Student: What surface does this minibinder cover on its target, a GIY-YIG domain-containing protein from Paracoccaceae?

Target: MSNPKPDWMAYITWQNVHRYRDLVEDRSVLTNFNGFYAFGLDKHGLQKGRVLYIGECQRAGGFRSRFGDYLKADPTKPGTRHKGALFLQDFRLSNSDVVWVRFCNFETDKVTRRDLEAAMMQYYLPWFNTRDMNRDTPFDTV

Starting binder: MKKIGELSPEDLKKEYLAKGFDGEIMEELMKELEDIPVDDFEEIREVFERIKKRIFEKYSDPKELKEQLKGLAELILDIIKEIQ

Predicted complex (target, then binder):
């Protein structure tokens, strides 16, 4: 018997789904809203074992501005802060047509955002995330 | 139950060594994976978490680090295909 979905999933609506390749070529389809985003191998939904990266966005330029970080990440420069971007940047050249990116508009306080991000990372076990994979969260992770 | 070691790891190993992936790390990866059932995603992911940390610890040069992380990302995708 499968486990029921965690209650927090009701708060997370994934939308604005695109191939990574399409976003590399044209970011104008992205909004300036904030919330969560996810890279995965499936167009329709997220599945444990097939999610590559989960991240959050909270800035004035929203998702459009945040996505630019993945296009310009440069590991040769000191202080590169987006280790997930290091994994995903080269996918632009070889794998961007099999990777799908989706966005969830979600505005709330910082603590709740970090707790939900941790829950999603622990539930989906994305392959490329490195920070906060084991951080305590009050939300269900199974 | 089929184990990762039964998926012809020698071919994959040769491919990634030819691409420049770190041979010592590849050996560590294959050794840690060989007895894990193909459907034990959580254990397989834990091996890759340790390998990621190993790469970050071993490579300080940014260009070398990026090349190893690219190889690891492609290897992960290949393994996902094999166990799906």
């Amino acid at each position: 018997m499968s486990n029921p979905k965690p209650d927090w999933m009701a708060y997370i609506t994934w939308q604005n789904v695109h191939r990574y390749r399409d976003l590399v070529e044209d970011r104008s389809v992205l909004t300036n809203f904030n919330g969560f985003y996810a890279f995965g191998l499936d167009k329709h939904g997220l599945q444990k074992g097939r999610v590559l990266y989960i991240g959050e966005c909270q800035r004035a330029g929203g998702f459009r501005s945040r996505f630019g970080d993945y296009l310009k990440a440069d590991p040769t420069k000191p202080g590169t802060r987006h280790k997930g971007a290091l994994f995903l940047q080269d996918f632009r050249l070889s794998n961007s047509d099999v990777v799908w990116v989706r966005f969830c508009n979600f505005e709330t306080d910082k603590v709740t955002r970090r707790d939900l991000e941790a829950a999603m990372m622990q539930y989906y076990l994305p392959w490329f995330n490195t920070r906060d994979m084991n951080r305590d969260t009050p939300f269900d992770t199974v | 139950m089929k184990k990762i070691g039964e998926l012809s790891p020698e071919d994959l190993k040769k491919e990634y060594l030819a691409k420049g992936f770190d041979g010592e790390i590849m050996e560590e990866l294959m050794k840690e994976l060989e007895d894990i059932p193909v459907d034990d995603f959580e254990e397989i992911r834990e091996v890759f978490e340790r390998i990621k940390k190993r790469i970050f610890e071993k490579y300080s040069d940014p260009k070398e680090l990026k090349e190893q992380l690219k190889g690891l990302a492609e290897l992960i995708l290949d393994i996902i295909k094999e166990i799906q």

Tutor: Its third and fourth helices lie across a largely hydrophobic patch: the target's helical L86, F87 and F91, and loop residues L125 to F128. Charged K48, K83 and D90 lie around it. The structures and binding changes here are computational predictions, not measurements.

Student: What do F41D and F56Y do together?

Tutor: The mutant ranks lower, with no reliable pose. Both sit in helix 3, where F41 rested on the target's K48, G49, L125 and W127, and F56 on its K83. Aspartate probably suits that greasy contact poorly, but neither change is tested alone.

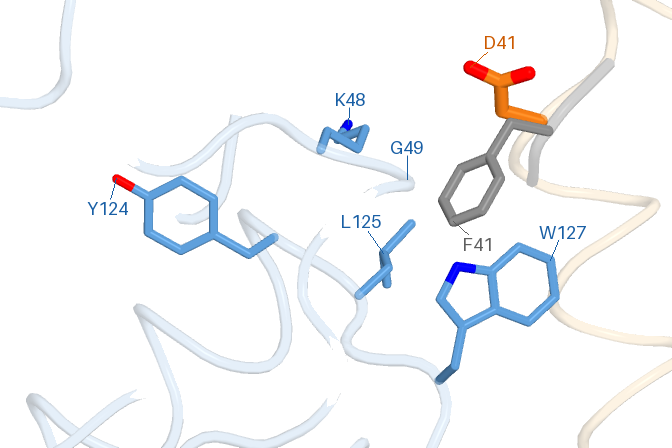
F41D laid onto the earlier pose near target K48, L125 and W127, with the old side chain gray, the new orange and target residues blue. Throughout, dashed lines are the polar contacts of just the one model drawn; the text follows the consensus of the predictions, so the two can differ.

Student: And A73V, in helix 4?

Tutor: It is predicted to bind worse, and its placement is uncertain. Alanine sat against the target's F91 and F128, perhaps too closely to admit a branched side chain.

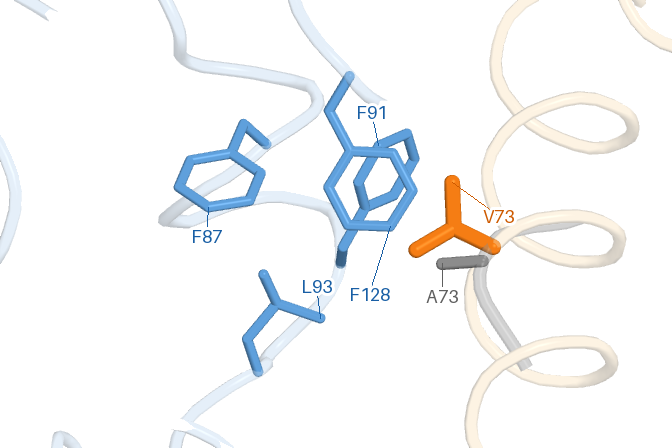
A73V beside target F87, F91 and F128.

Student: Suppose A73V comes with E74S?

Tutor: That ranks far lower than the start, again without a dependable pose. Neighboring E74 only grazed the target's S94 and N95, so contacts hardly explain the extra loss. Serine's weaker preference for helices might contribute.

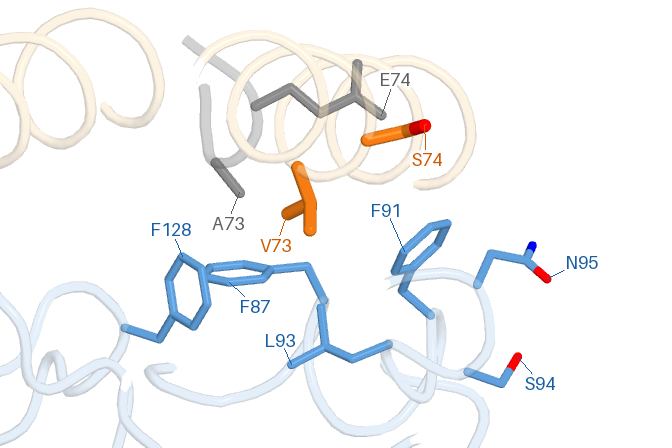
A73V and E74S near target F91, S94, N95 and F128.

Student: How about I44V with L77F?

Tutor: The ranking is essentially unchanged, so the start remains the running best. In helix 3, valine keeps isoleucine's contact with the target's W127. In helix 4, phenylalanine keeps leucine's contacts with target L41, F91 and N95 and adds V98. However, binder A73 loses target F91 and binder I80 loses target L41, so gains and losses may cancel.

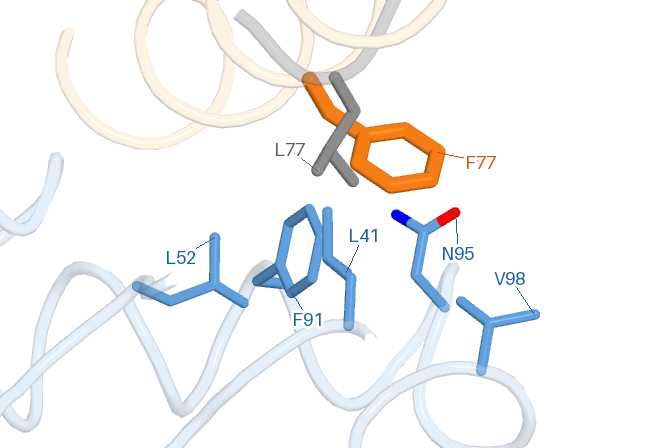
L77F among target L41, F91, N95 and V98.

Student: What happens with K70V?

Tutor: A weaker binder is expected, with no trustworthy pose. This helix 4 lysine lay against the target's D90, and a short, uncharged valine is probably a poor partner for that acid.

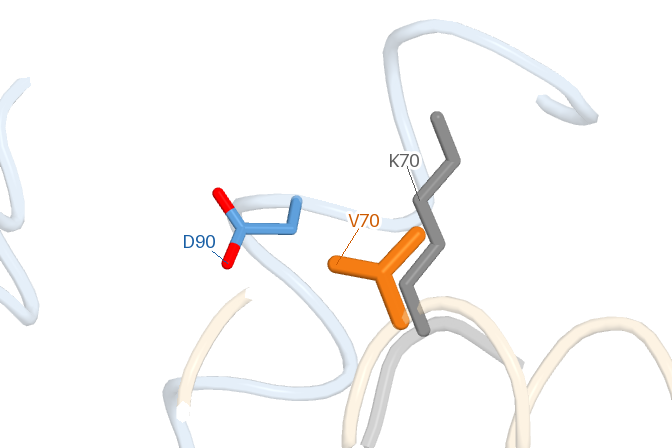
K70V beside target D90.

Student: And L72A?

Tutor: It ranks far lower, and no clear pose emerges. L72, in helix 4, only brushed the target's F87, which explains little. It may instead support the binder's own fold.

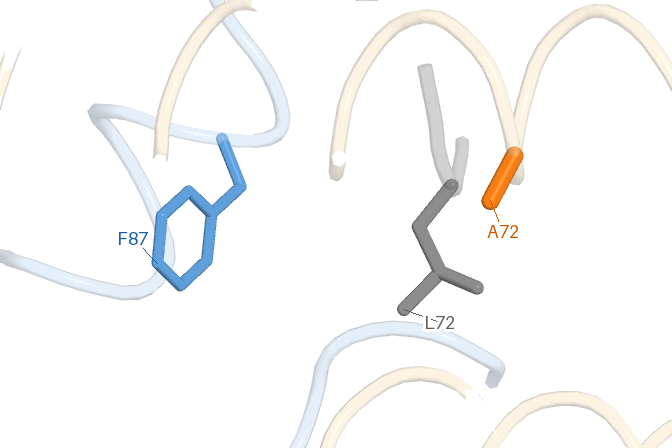
L72A near target F87.

Student: What does R45Y do?

Tutor: This mutant is predicted to bind better and becomes the running best. The helix 3 arginine lay against the target's L125, W127 and M133. Tyrosine keeps L125 and W127 and adds a hydrogen bond to the backbone of P126, though binder Q84 loses target R50. A ring with a polar tip plausibly suits a hydrophobic loop with exposed backbone.

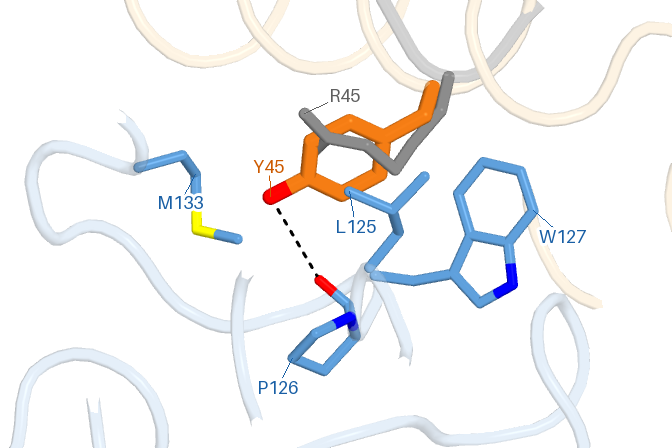
R45Y against target L125, P126, W127 and M133.

Student: What about adding I44L and E74H?

Tutor: The pair ranks higher, and both are carried forward. Leucine settles against the target's W127, which isoleucine was only skimming in the running best. Histidine trades glutamate's hydrogen bond with target S94 for one with D90, and packs against D90 and F91. Binder K81 gains a salt bridge to target D97, while binder K66 loses its bridge to D90. Removing an acid near D90 may help, but the credit cannot be divided.

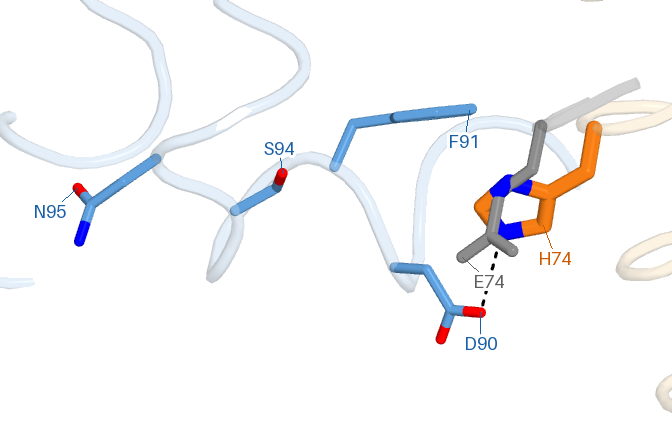
E74H near target D90, F91, S94 and N95.

Student: How does A73V fare in this background?

Tutor: It is predicted to bind far worse, with no credible pose. Alanine here nestles among the target's F87, F91 and F128, again suggesting too little room for valine.

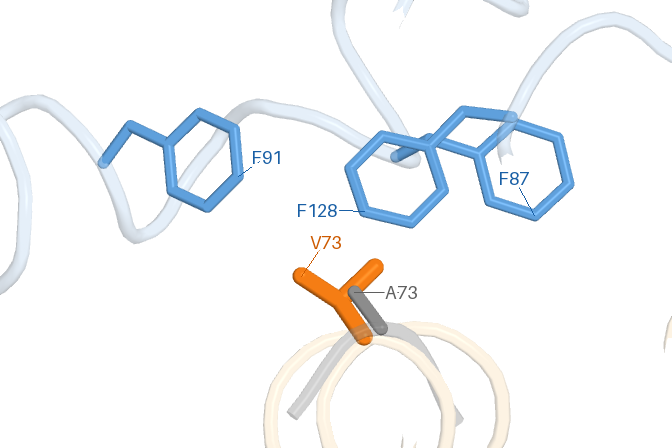
A73V among target F87, F91 and F128.

Student: And F48L with K70N?

Tutor: Expect a much weaker binder, whose position is unresolved. The binder's F48, in helix 3, leaned on the target's W127, and K70 on its Q89. Losing an aromatic partner for tryptophan could matter, as could shortening the lysine.

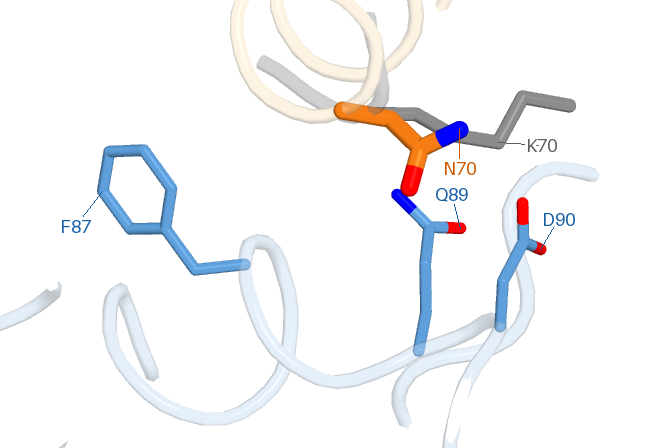
K70N laid onto the earlier pose near target F87, Q89 and D90.

Student: What if Y45R restores the arginine?

Tutor: The mutant ranks far lower. Arginine still touches the target's L125, W127 and M133, but loses tyrosine's packing on P126. Despite some new contacts elsewhere, binder H74 loses its hydrogen bond to target D90, and K81 its salt bridge to D97. Tyrosine may help seat the whole interface.

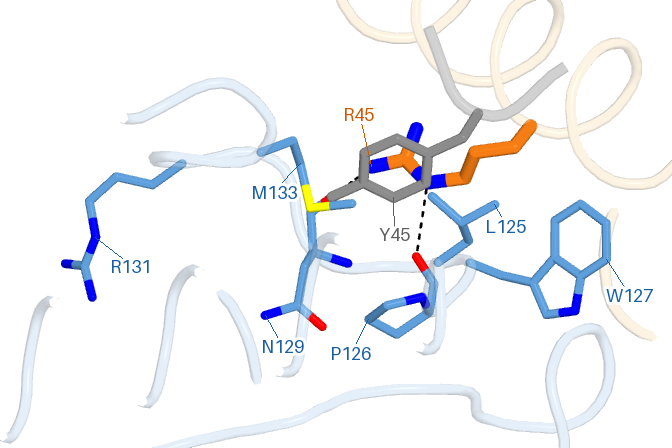
Y45R beside target L125, P126, W127 and M133.

Student: What about K66L and L77W, both in helix 4?

Tutor: Predicted binding is far worse. Leucine keeps the target's L86 but gives up lysine's contact with P75 and hydrogen bond to the D74 backbone. Tryptophan keeps target F91, exchanging D97 and F128 for L41, V98 and a hydrogen bond to N95. The binder shifts, separating its K52, F56 and K81 from target F87, K83 and D97, respectively. Either the bulk or the lost lysine could be responsible.

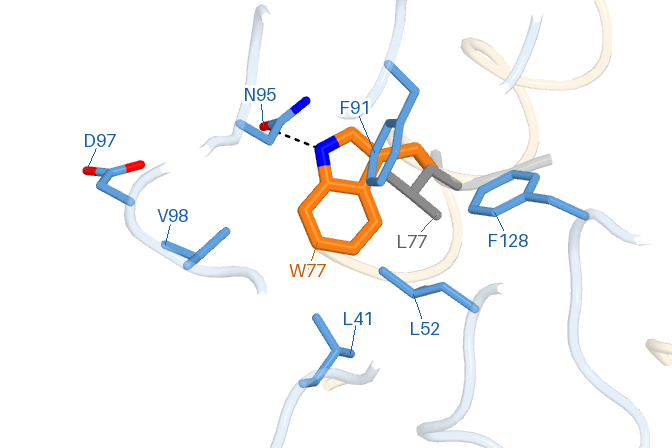
L77W among target L41, F91, N95, V98 and F128.

Student: And L69I?

Tutor: It is expected to be a stronger binder, and becomes the running best. Both side chains reach from helix 4 to the target's L86 and F87, so the contacts do not explain the gain. Isoleucine's shape may simply fit better.

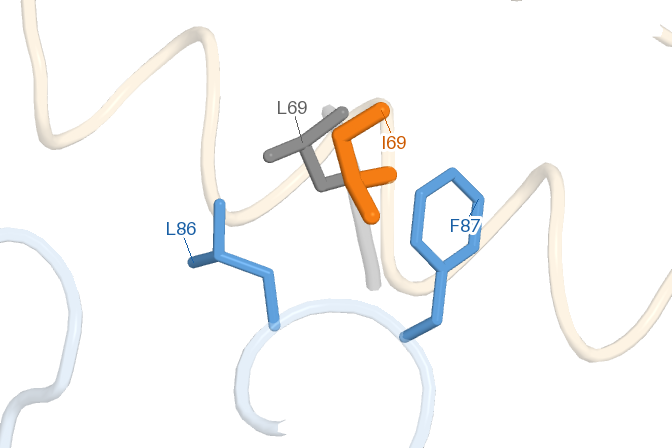
L69I against target L86 and F87.

Student: How does H74Q compare?

Tutor: It ranks lower. Glutamine hydrogen-bonds to the target's N95, abandoning histidine's bond to D90 and packing on D90 and F91. Binder K70 also loses its salt bridge to D90. Histidine seems useful for supplying both a ring and a polar partner.

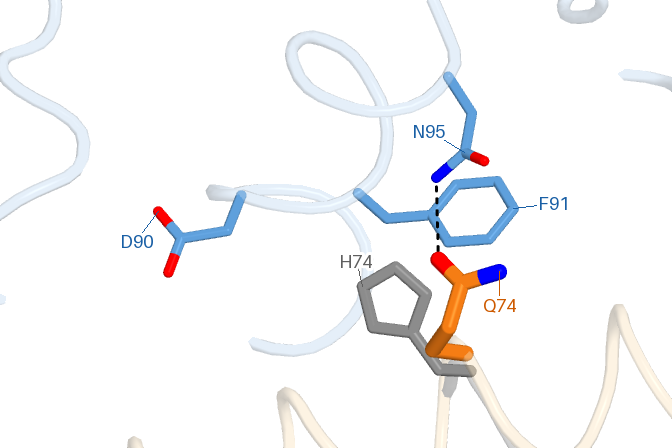
H74Q near target D90, F91 and N95.

Student: What does F56H do?

Tutor: It is predicted to bind far worse and cannot be placed reliably. Phenylalanine lay against the target's K83 and F139, and the smaller, more polar histidine probably covers them poorly.

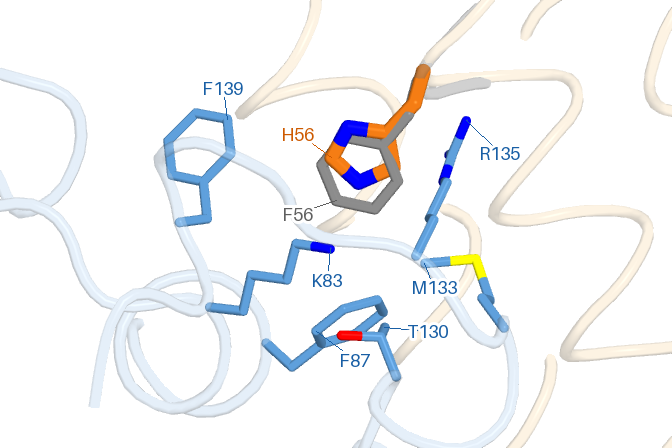
F56H laid onto the earlier pose near target K83, F87 and F139.

Student: And F56W?

Tutor: That mutant ranks lower than the running best. Tryptophan keeps the target's F139 but leaves K83 for M133 and P138, and the salt bridge from binder K70 to target D90 disappears. The larger ring apparently cannot sit where phenylalanine does.

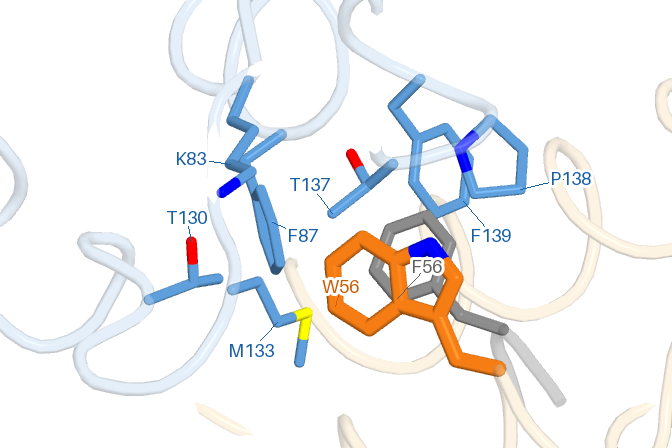
F56W near target K83, M133, P138 and F139.

Student: Which design comes out best overall?

Tutor: The one carrying I44L, R45Y, L69I and E74H. It ranks far higher than the start, and its interface is predicted with confidence.

Best design: MKKIGELSPEDLKKEYLAKGFDGEIMEELMKELEDIPVDDFEELYEVFERIKKRIFEKYSDPKELKEQIKGLAHLILDIIKEIQ

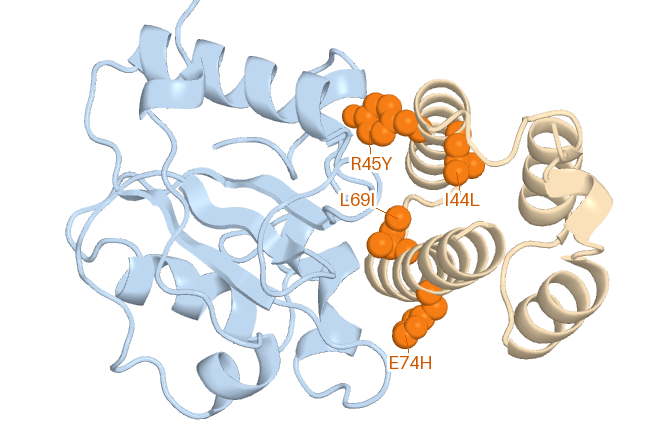
The whole final complex, with the target pale blue, the binder pale orange and side chains that differ from the start as orange spheres.

Student: So what does this target want from a binder?

Tutor: The predictions favor surrounding the target's W127 with hydrophobic side chains: binder F41, L44, F48, I76, I80 and especially tyrosine at 45. Against the target's L86, F87, F91 and F128, they favor isoleucine at 69, a small alanine at 73 and leucine at 77, where phenylalanine is tolerated alongside I44V. Phenylalanine at 56 suits target K83 and F139.

Around that core, they favor binder K70 and H74 facing target D90, with salt bridges from binder E42 to target K48 and binder K81 to target D97. Binder K52 hydrogen-bonds to the target's backbone at W127 and N129. The predictions argue against valine at 70 or 73, arginine at 45, glutamine at 74, histidine or tryptophan at 56, and trimming L72 to alanine, however little it touches the target.